# Mutations in a minibinder against DsrC

The target is the bacterial sulfur relay protein DsrC.

Target sequence: MAELQVKEGTVEINEDGFLVDPEKWSRDVAEAIARENKVEMSDRHWVVIDYMRKDYQESGKSPTVRRITKNSGVDTKELYKLFPVRPGGTAARIAGVPKPEGCV

Starting binder sequence: SNAEYLRILKIIYAQAKSAYDAVKAAKGNASKKQLDDLDEEKGILEDFLGLNASDKGDTPELKAMKKEARKLIGKIKALLA

This is the structural model for those sequences.
Amino acid sequence: MAELQVKEGTVEINEDGFLVDPEKWSRDVAEAIARENKVEMSDRHWVVIDYMRKDYQESGKSPTVRRITKNSGVDTKELYKLFPVRPGGTAARIAGVPKPEGCV
Amino acid sequence: SNAEYLRILKIIYAQAKSAYDAVKAAKGNASKKQLDDLDEEKGILEDFLGLNASDKGDTPELKAMKKEARKLIGKIKALLA
């Protein structure tokens, strides 16, 4: 277990970098996780993150890259510009949703 | 731009190639995670190639990279069949 510093104290991430307690998620937590993954958040990053959280709340599963690019308004080209390395996994960490199956 | 498309195609290709090589190296013992990762990478590569399917006006480097990507997709399809 590791801890990240946020405005309201610390939050725990597991050894794969995923938020341990989903109820601790906030935009400040997401930005801390983004920094750990060398991502500087922009409005378009938040479009992806907000989509993933909404989709997870509705479906019970973390969305895949292909589901994100079909449904979020962010296509494949833009997704890889926003999250250049393993965008499915990186976005899921920042979104505070579970590690997706086929985590890429 | 074609330069940006090529840059991203190389990234997607490298990730798909890495997943393919891992499954090949497992010699029939690939885990469910490895197979799922490979299928997802194939789908991403297919979708991205579909965004720029015509080779008309492509630079030689882009034509070559698309050719390599299509070949990799064929190998993945055969492996997962």

All structures and effects on binding described here are computed predictions, not laboratory measurements.

1. What happens with glutamate in place of both Lys33, which lies near the target's Lys99, and Gly43, which grazes the target's Arg66? Predicted binding is reduced, and the starting design remains the running best. The complex cannot be modelled with confidence, so neither of these helix 2 mutations can be singled out.

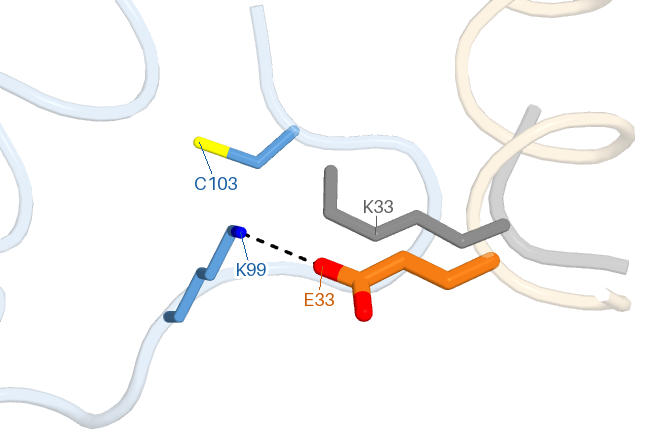
Glutamate (orange) in place of Lys33 (gray), with the target's Lys99 and Cys103 in blue. Each close-up shows one of several predicted models, with close polar atoms joined by dashes; the description keeps to bonds found in a majority of the models.

2. How does glutamate in place of Gly43, beside the target's Arg66, fare alone? It is inferior to the running best by the score and is dropped. Glu43 forms a salt bridge with Arg66, but contacts with the target's Val65, Lys77 and Tyr80 are lost. Making room for a side chain here may shift the binder.

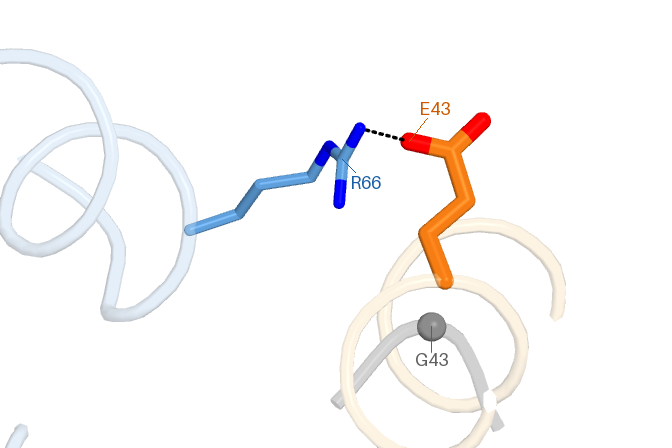
Glutamate in place of Gly43, with the target's Arg66.

3. On helix 2, Asp37 hydrogen-bonds to the target backbone at Cys103, while Glu40 does so at Val65 and Arg66. What follows from alanine in place of Asp37 and aspartate in place of Glu40? Predicted affinity decreases, and neither is kept. No reliable binding arrangement emerges. Removing one carboxylate and shortening the reach of the other may break those bonds, though their effects cannot be separated.

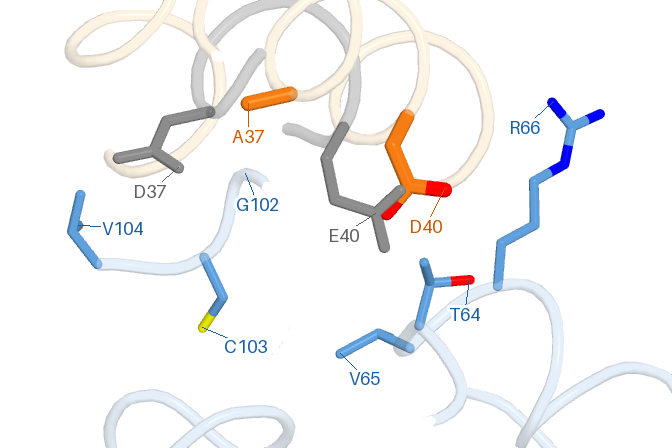
Alanine in place of Asp37 and aspartate in place of Glu40, with target residues including Val65, Arg66 and Cys103.

4. Arg7, on helix 1, only brushes the target's Lys81. What does alanine in its place do? The mutation is predicted to stabilize the complex and joins the running best. Ala7 makes no lasting contact, but the binder's Glu4 gains salt bridges to the target's Lys77 and Lys81, while its Gln15 loses a hydrogen bond to the target's Tyr80. Removing a positive charge probably frees Glu4 to pair with the lysines.

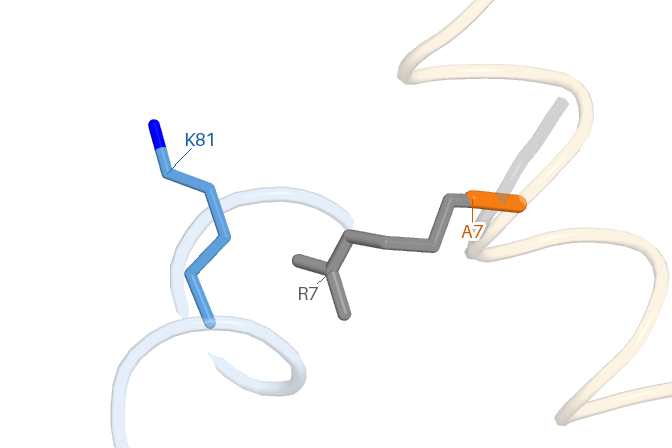
Alanine in place of Arg7, with the target's Lys81.

5. What about tryptophan in place of Tyr5, a helix 1 residue with no persistent target contact? Predicted affinity increases greatly, and the mutation is carried forward. Trp5 rests against the target's Lys77, its broad ring plausibly covering the lysine's hydrocarbon stem. The binder's Gln15 regains its hydrogen bond and its Leu51 meets the target's Asp75, although some packing against the target's Thr64 and Val104 disappears.

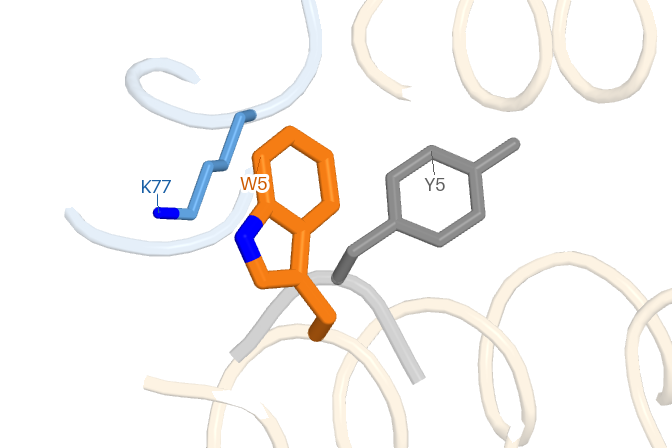
Tryptophan in place of Tyr5, with the target's Lys77.

6. Leu38, on helix 2, has no regular contact with DsrC. Does alanine in its place matter? Predicted binding is essentially unchanged, so the running best keeps leucine. Ala38 also stays clear of the target, and the contacts gained and lost elsewhere appear to balance.

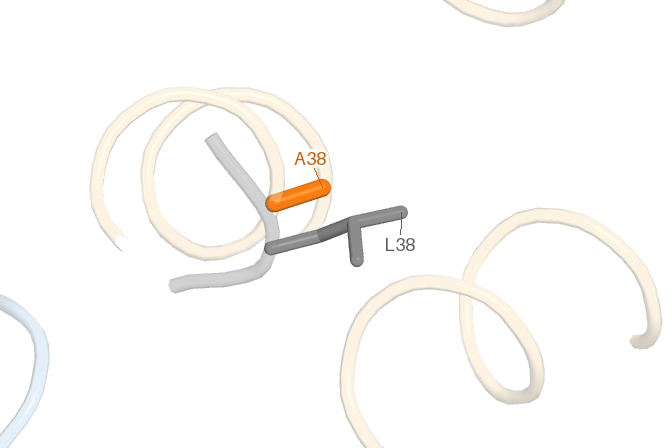
Alanine in place of Leu38, with no target residue near enough to show.

7. What is the effect of phenylalanine in place of Tyr13, a helix 1 residue lacking a consistent target partner? The variant is about level by the score and is not adopted. Phe13 finds no partner either, which suggests that the hydroxyl contributes little to the interface.

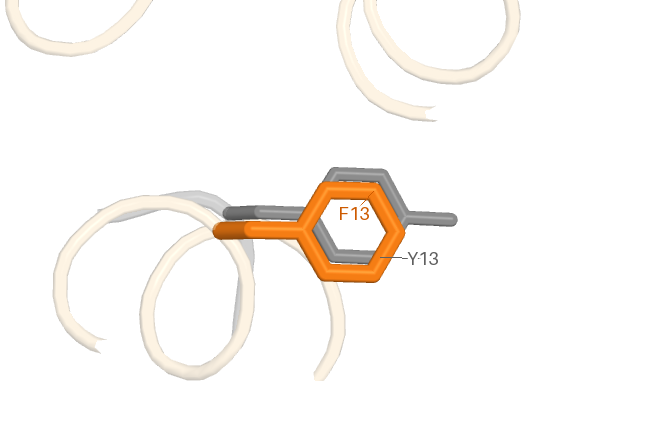
Phenylalanine in place of Tyr13, with no target residue in range.

8. Phe48, on helix 2, lies against the target's Thr76 and Lys77. How does isoleucine in its place compare? Predicted affinity holds about steady, and the running best stands. Ile48 touches the same residues, and the binder's Leu51 now reaches Thr76 too. A branched hydrophobic side chain seems to serve as well as a ring.

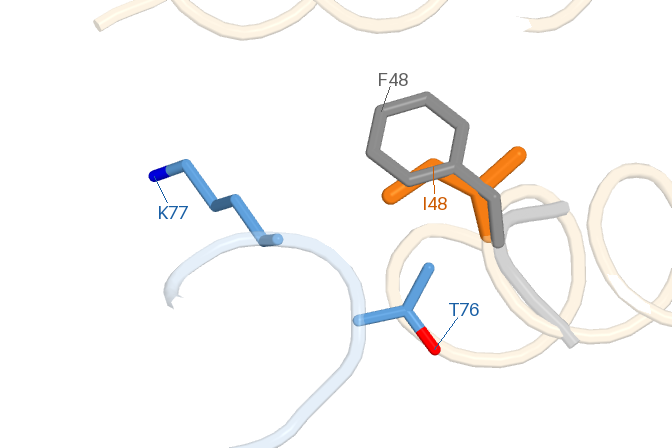
Isoleucine in place of Phe48, with the target's Thr76 and Lys77.

9. With Ala7 and Trp5 in the binder, Gly43 still just grazes the target's Arg66. What does glutamate in its place do now? It is predicted to destabilize the complex and is set aside. The salt bridge to Arg66 forms again, while the binder's Glu40 moves from the target's Val65 and Arg66 to Cys103. As in step 2, the new charge pair apparently fails to repay the cost of fitting in a side chain.

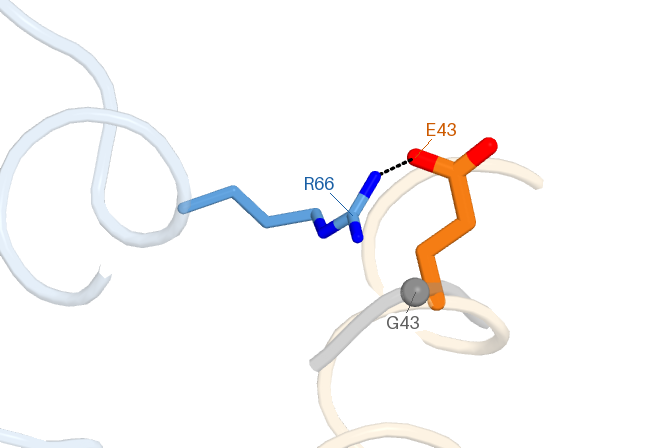
Glutamate in place of Gly43, shown beside the target's Arg66.

10. Glu4, on helix 1, packs and forms salt bridges with the target's Lys77 and Lys81. What comes of threonine in its place? Predicted binding is about the same, and glutamate stays. Thr4 hardly reaches either lysine, so the bridges may be worth little, as is common for charge pairs exposed to water.

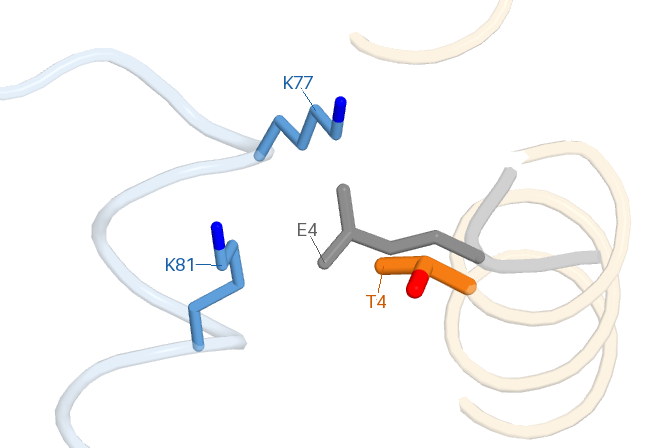
Threonine in place of Glu4, with the target's Lys77 and Lys81.

11. The binder's Gln15 hydrogen-bonds to the target's Tyr80, and its Glu40 to the target backbone at Val65 and Arg66. What results from valine in place of Gln15 and tyrosine in place of Glu40? Predicted affinity decreases sharply, and both are discarded. Val15 touches the target's Cys103, while Tyr40 keeps the Val65 bond and lies against the target's Thr64, Arg66 and Gly102. Lost polar bonds or the ring's bulk could be responsible, but neither mutation is tested alone.

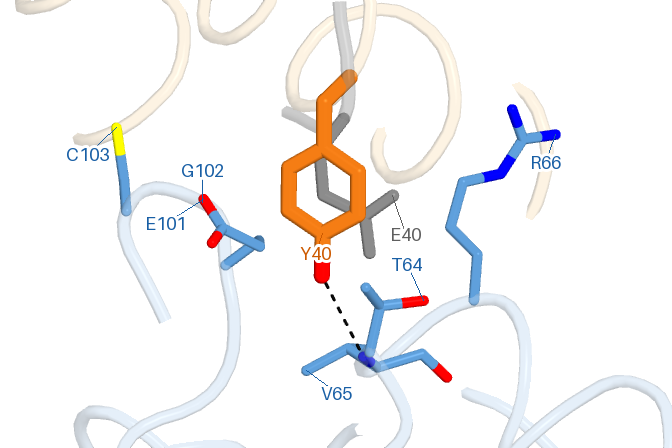
Tyrosine in place of Glu40, with target residues including Thr64, Val65, Arg66 and Gly102.

12. How does the binder respond to glutamine in place of Glu4, partner of the target's Lys77 and Lys81, plus tyrosine in place of Gly43, next to the target's Arg66? The pair is far inferior by the score and is rejected. Gln4 only skims the lysines. Tyr43 presses against the target's Arg66 and Lys70, and Arg66 trades its salt bridge with the binder's Asp47 for one with Asp39. Steps 2, 9 and 10 make bulk at position 43 the likelier cause, without proving it.

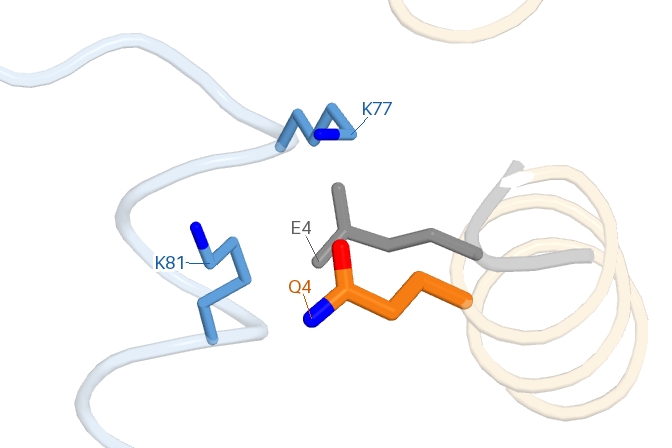
Glutamine in place of Glu4, with the target's Lys77 and Lys81.

13. What happens with glutamate in place of both Gly43, near the target's Arg66, and Phe48, which covers the target's Thr76 and Lys77? Predicted binding is greatly reduced, leaving the running best as it is. There is no dependable structure to inspect. Glu43 alone costs less in step 9, so putting a charge in the hydrophobic contact at position 48 probably adds to the damage.

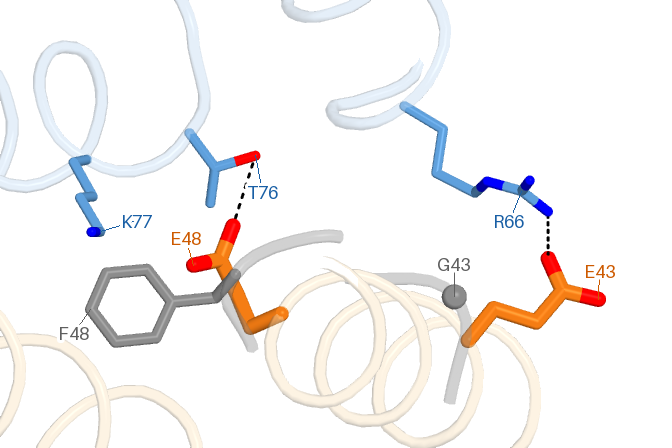
Glutamate in place of Gly43 and Phe48, with the target's Arg66, Thr76 and Lys77.

14. Ile11, on helix 1, leans on the target's Tyr80. What does threonine in its place change? Predicted affinity scarcely moves, and isoleucine is retained. Thr11 still meets the ring, perhaps because its similarly branched side chain offers a methyl group.

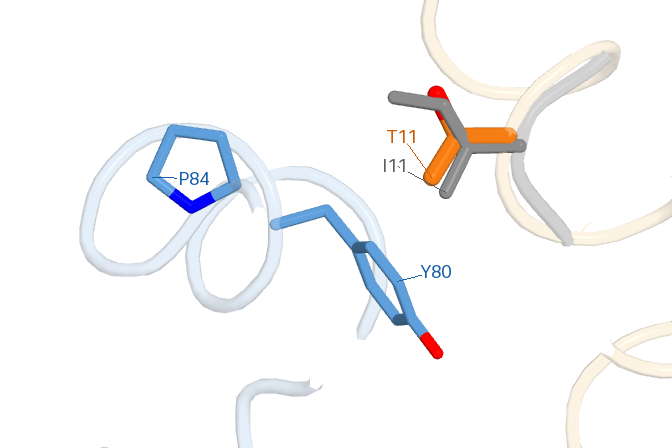
Threonine in place of Ile11, with the target's Tyr80 and Pro84.

15. Asp47, on helix 2, forms salt bridges with the target's Arg66 and Lys70. How does arginine in its place fare? It is predicted to destabilize the complex severely and is not kept. The binder can no longer be placed with confidence, presumably because reversing the charge turns attraction to this basic patch into repulsion.

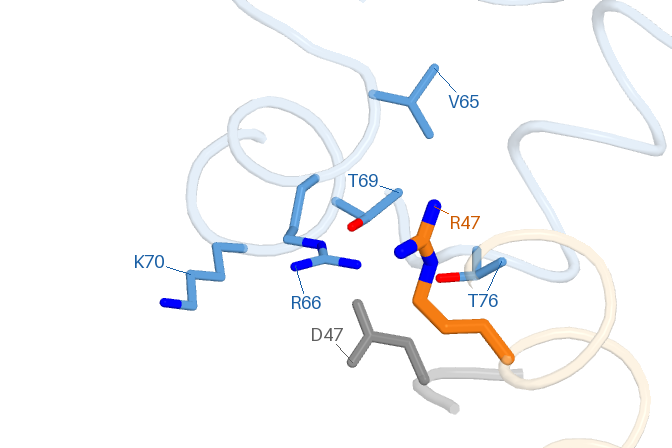
Arginine in place of Asp47, with target residues including Arg66, Thr69 and Lys70.

16. What follows from serine in place of Leu51, which sits on helix 2 against the target's Asp75? Predicted binding is reduced, so leucine remains. Ser51 holds no lasting contact, the binder's Trp5 leaves the target's Lys77, and its Gln15 switches from the target's Tyr80 to the Arg86 backbone. Leucine's nonpolar bulk may help seat this end of the binder.

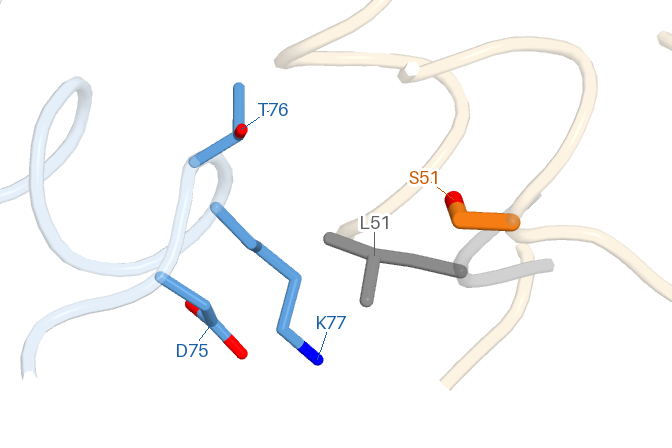
Serine in place of Leu51, with the target's Asp75, Thr76 and Lys77.

17. On helix 2, Glu41 touches the target's Val104, and Phe48 its Thr76 and Lys77. What comes of methionine in place of Glu41 with isoleucine in place of Phe48? The pair is superior by the score and becomes the running best. Met41 packs against the target's Cys103 and Val104, while Ile48 preserves the ring's contacts. The binder's Glu40 shifts its hydrogen bonding from the target backbone at Val65 and Arg66 to Cys103, and its Gln15 gains a bond to the target's Val85 backbone. Since Ile48 alone is neutral in step 8, methionine's fit to a nonpolar patch likely drives the gain, though the mutations may cooperate.

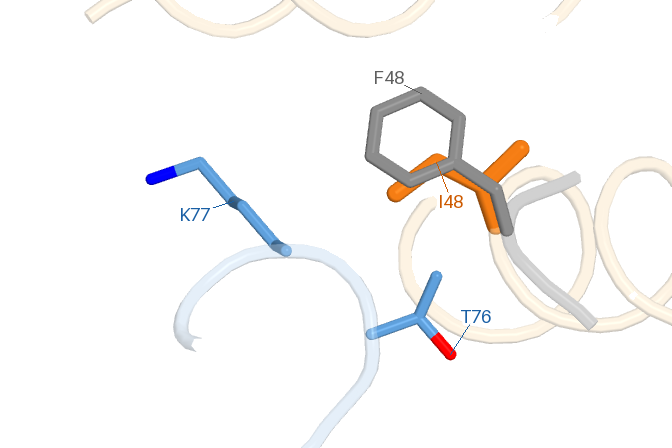
Isoleucine in place of Phe48, with the target's Thr76 and Lys77.

The best design overall carries Trp5, Ala7, Met41 and Ile48, and its predicted binding is greatly improved over the start.

Final binder sequence: SNAEWLAILKIIYAQAKSAYDAVKAAKGNASKKQLDDLDEMKGILEDILGLNASDKGDTPELKAMKKEARKLIGKIKALLA

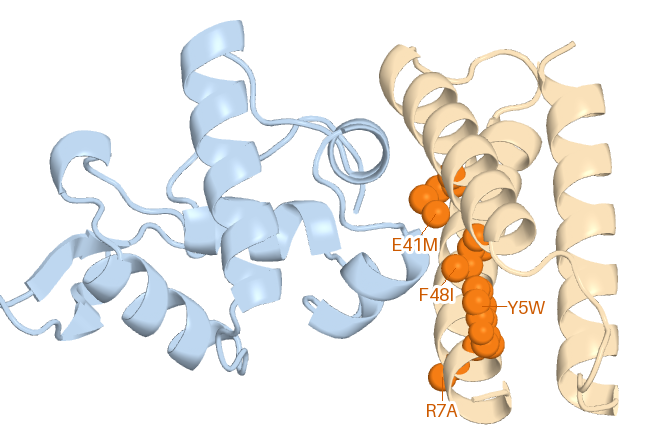
The final complex, with the target in pale blue, the binder in pale orange and side chains that differ from the start as orange spheres.

On helix 1, the predictions favor tryptophan at position 5 against the target's Lys77, and a small, uncharged residue at position 7. The binder's Ile8, Ile11 and Ile12 pack around the target's Tyr80, to which Gln15 supplies a hydrogen bond. Binder positions 4 and 11 tolerate threonine, and the mutations tried away from the interface, at 13 and 38, make little difference.

On helix 2, the predictions favor methionine at 41 against the target's Cys103 and Val104, a negative charge at 47 facing its Arg66, and hydrophobic side chains at 48 and 51 over its Asp75, Thr76 and Lys77. The binder's Gln15, Asp37 and Glu40 are safest retained, although the evidence comes only from paired mutations. The changes to avoid are a large side chain in place of Gly43, even one that makes a salt bridge, a positive charge at 47, a small polar residue at 51 and probably a negative charge at 48.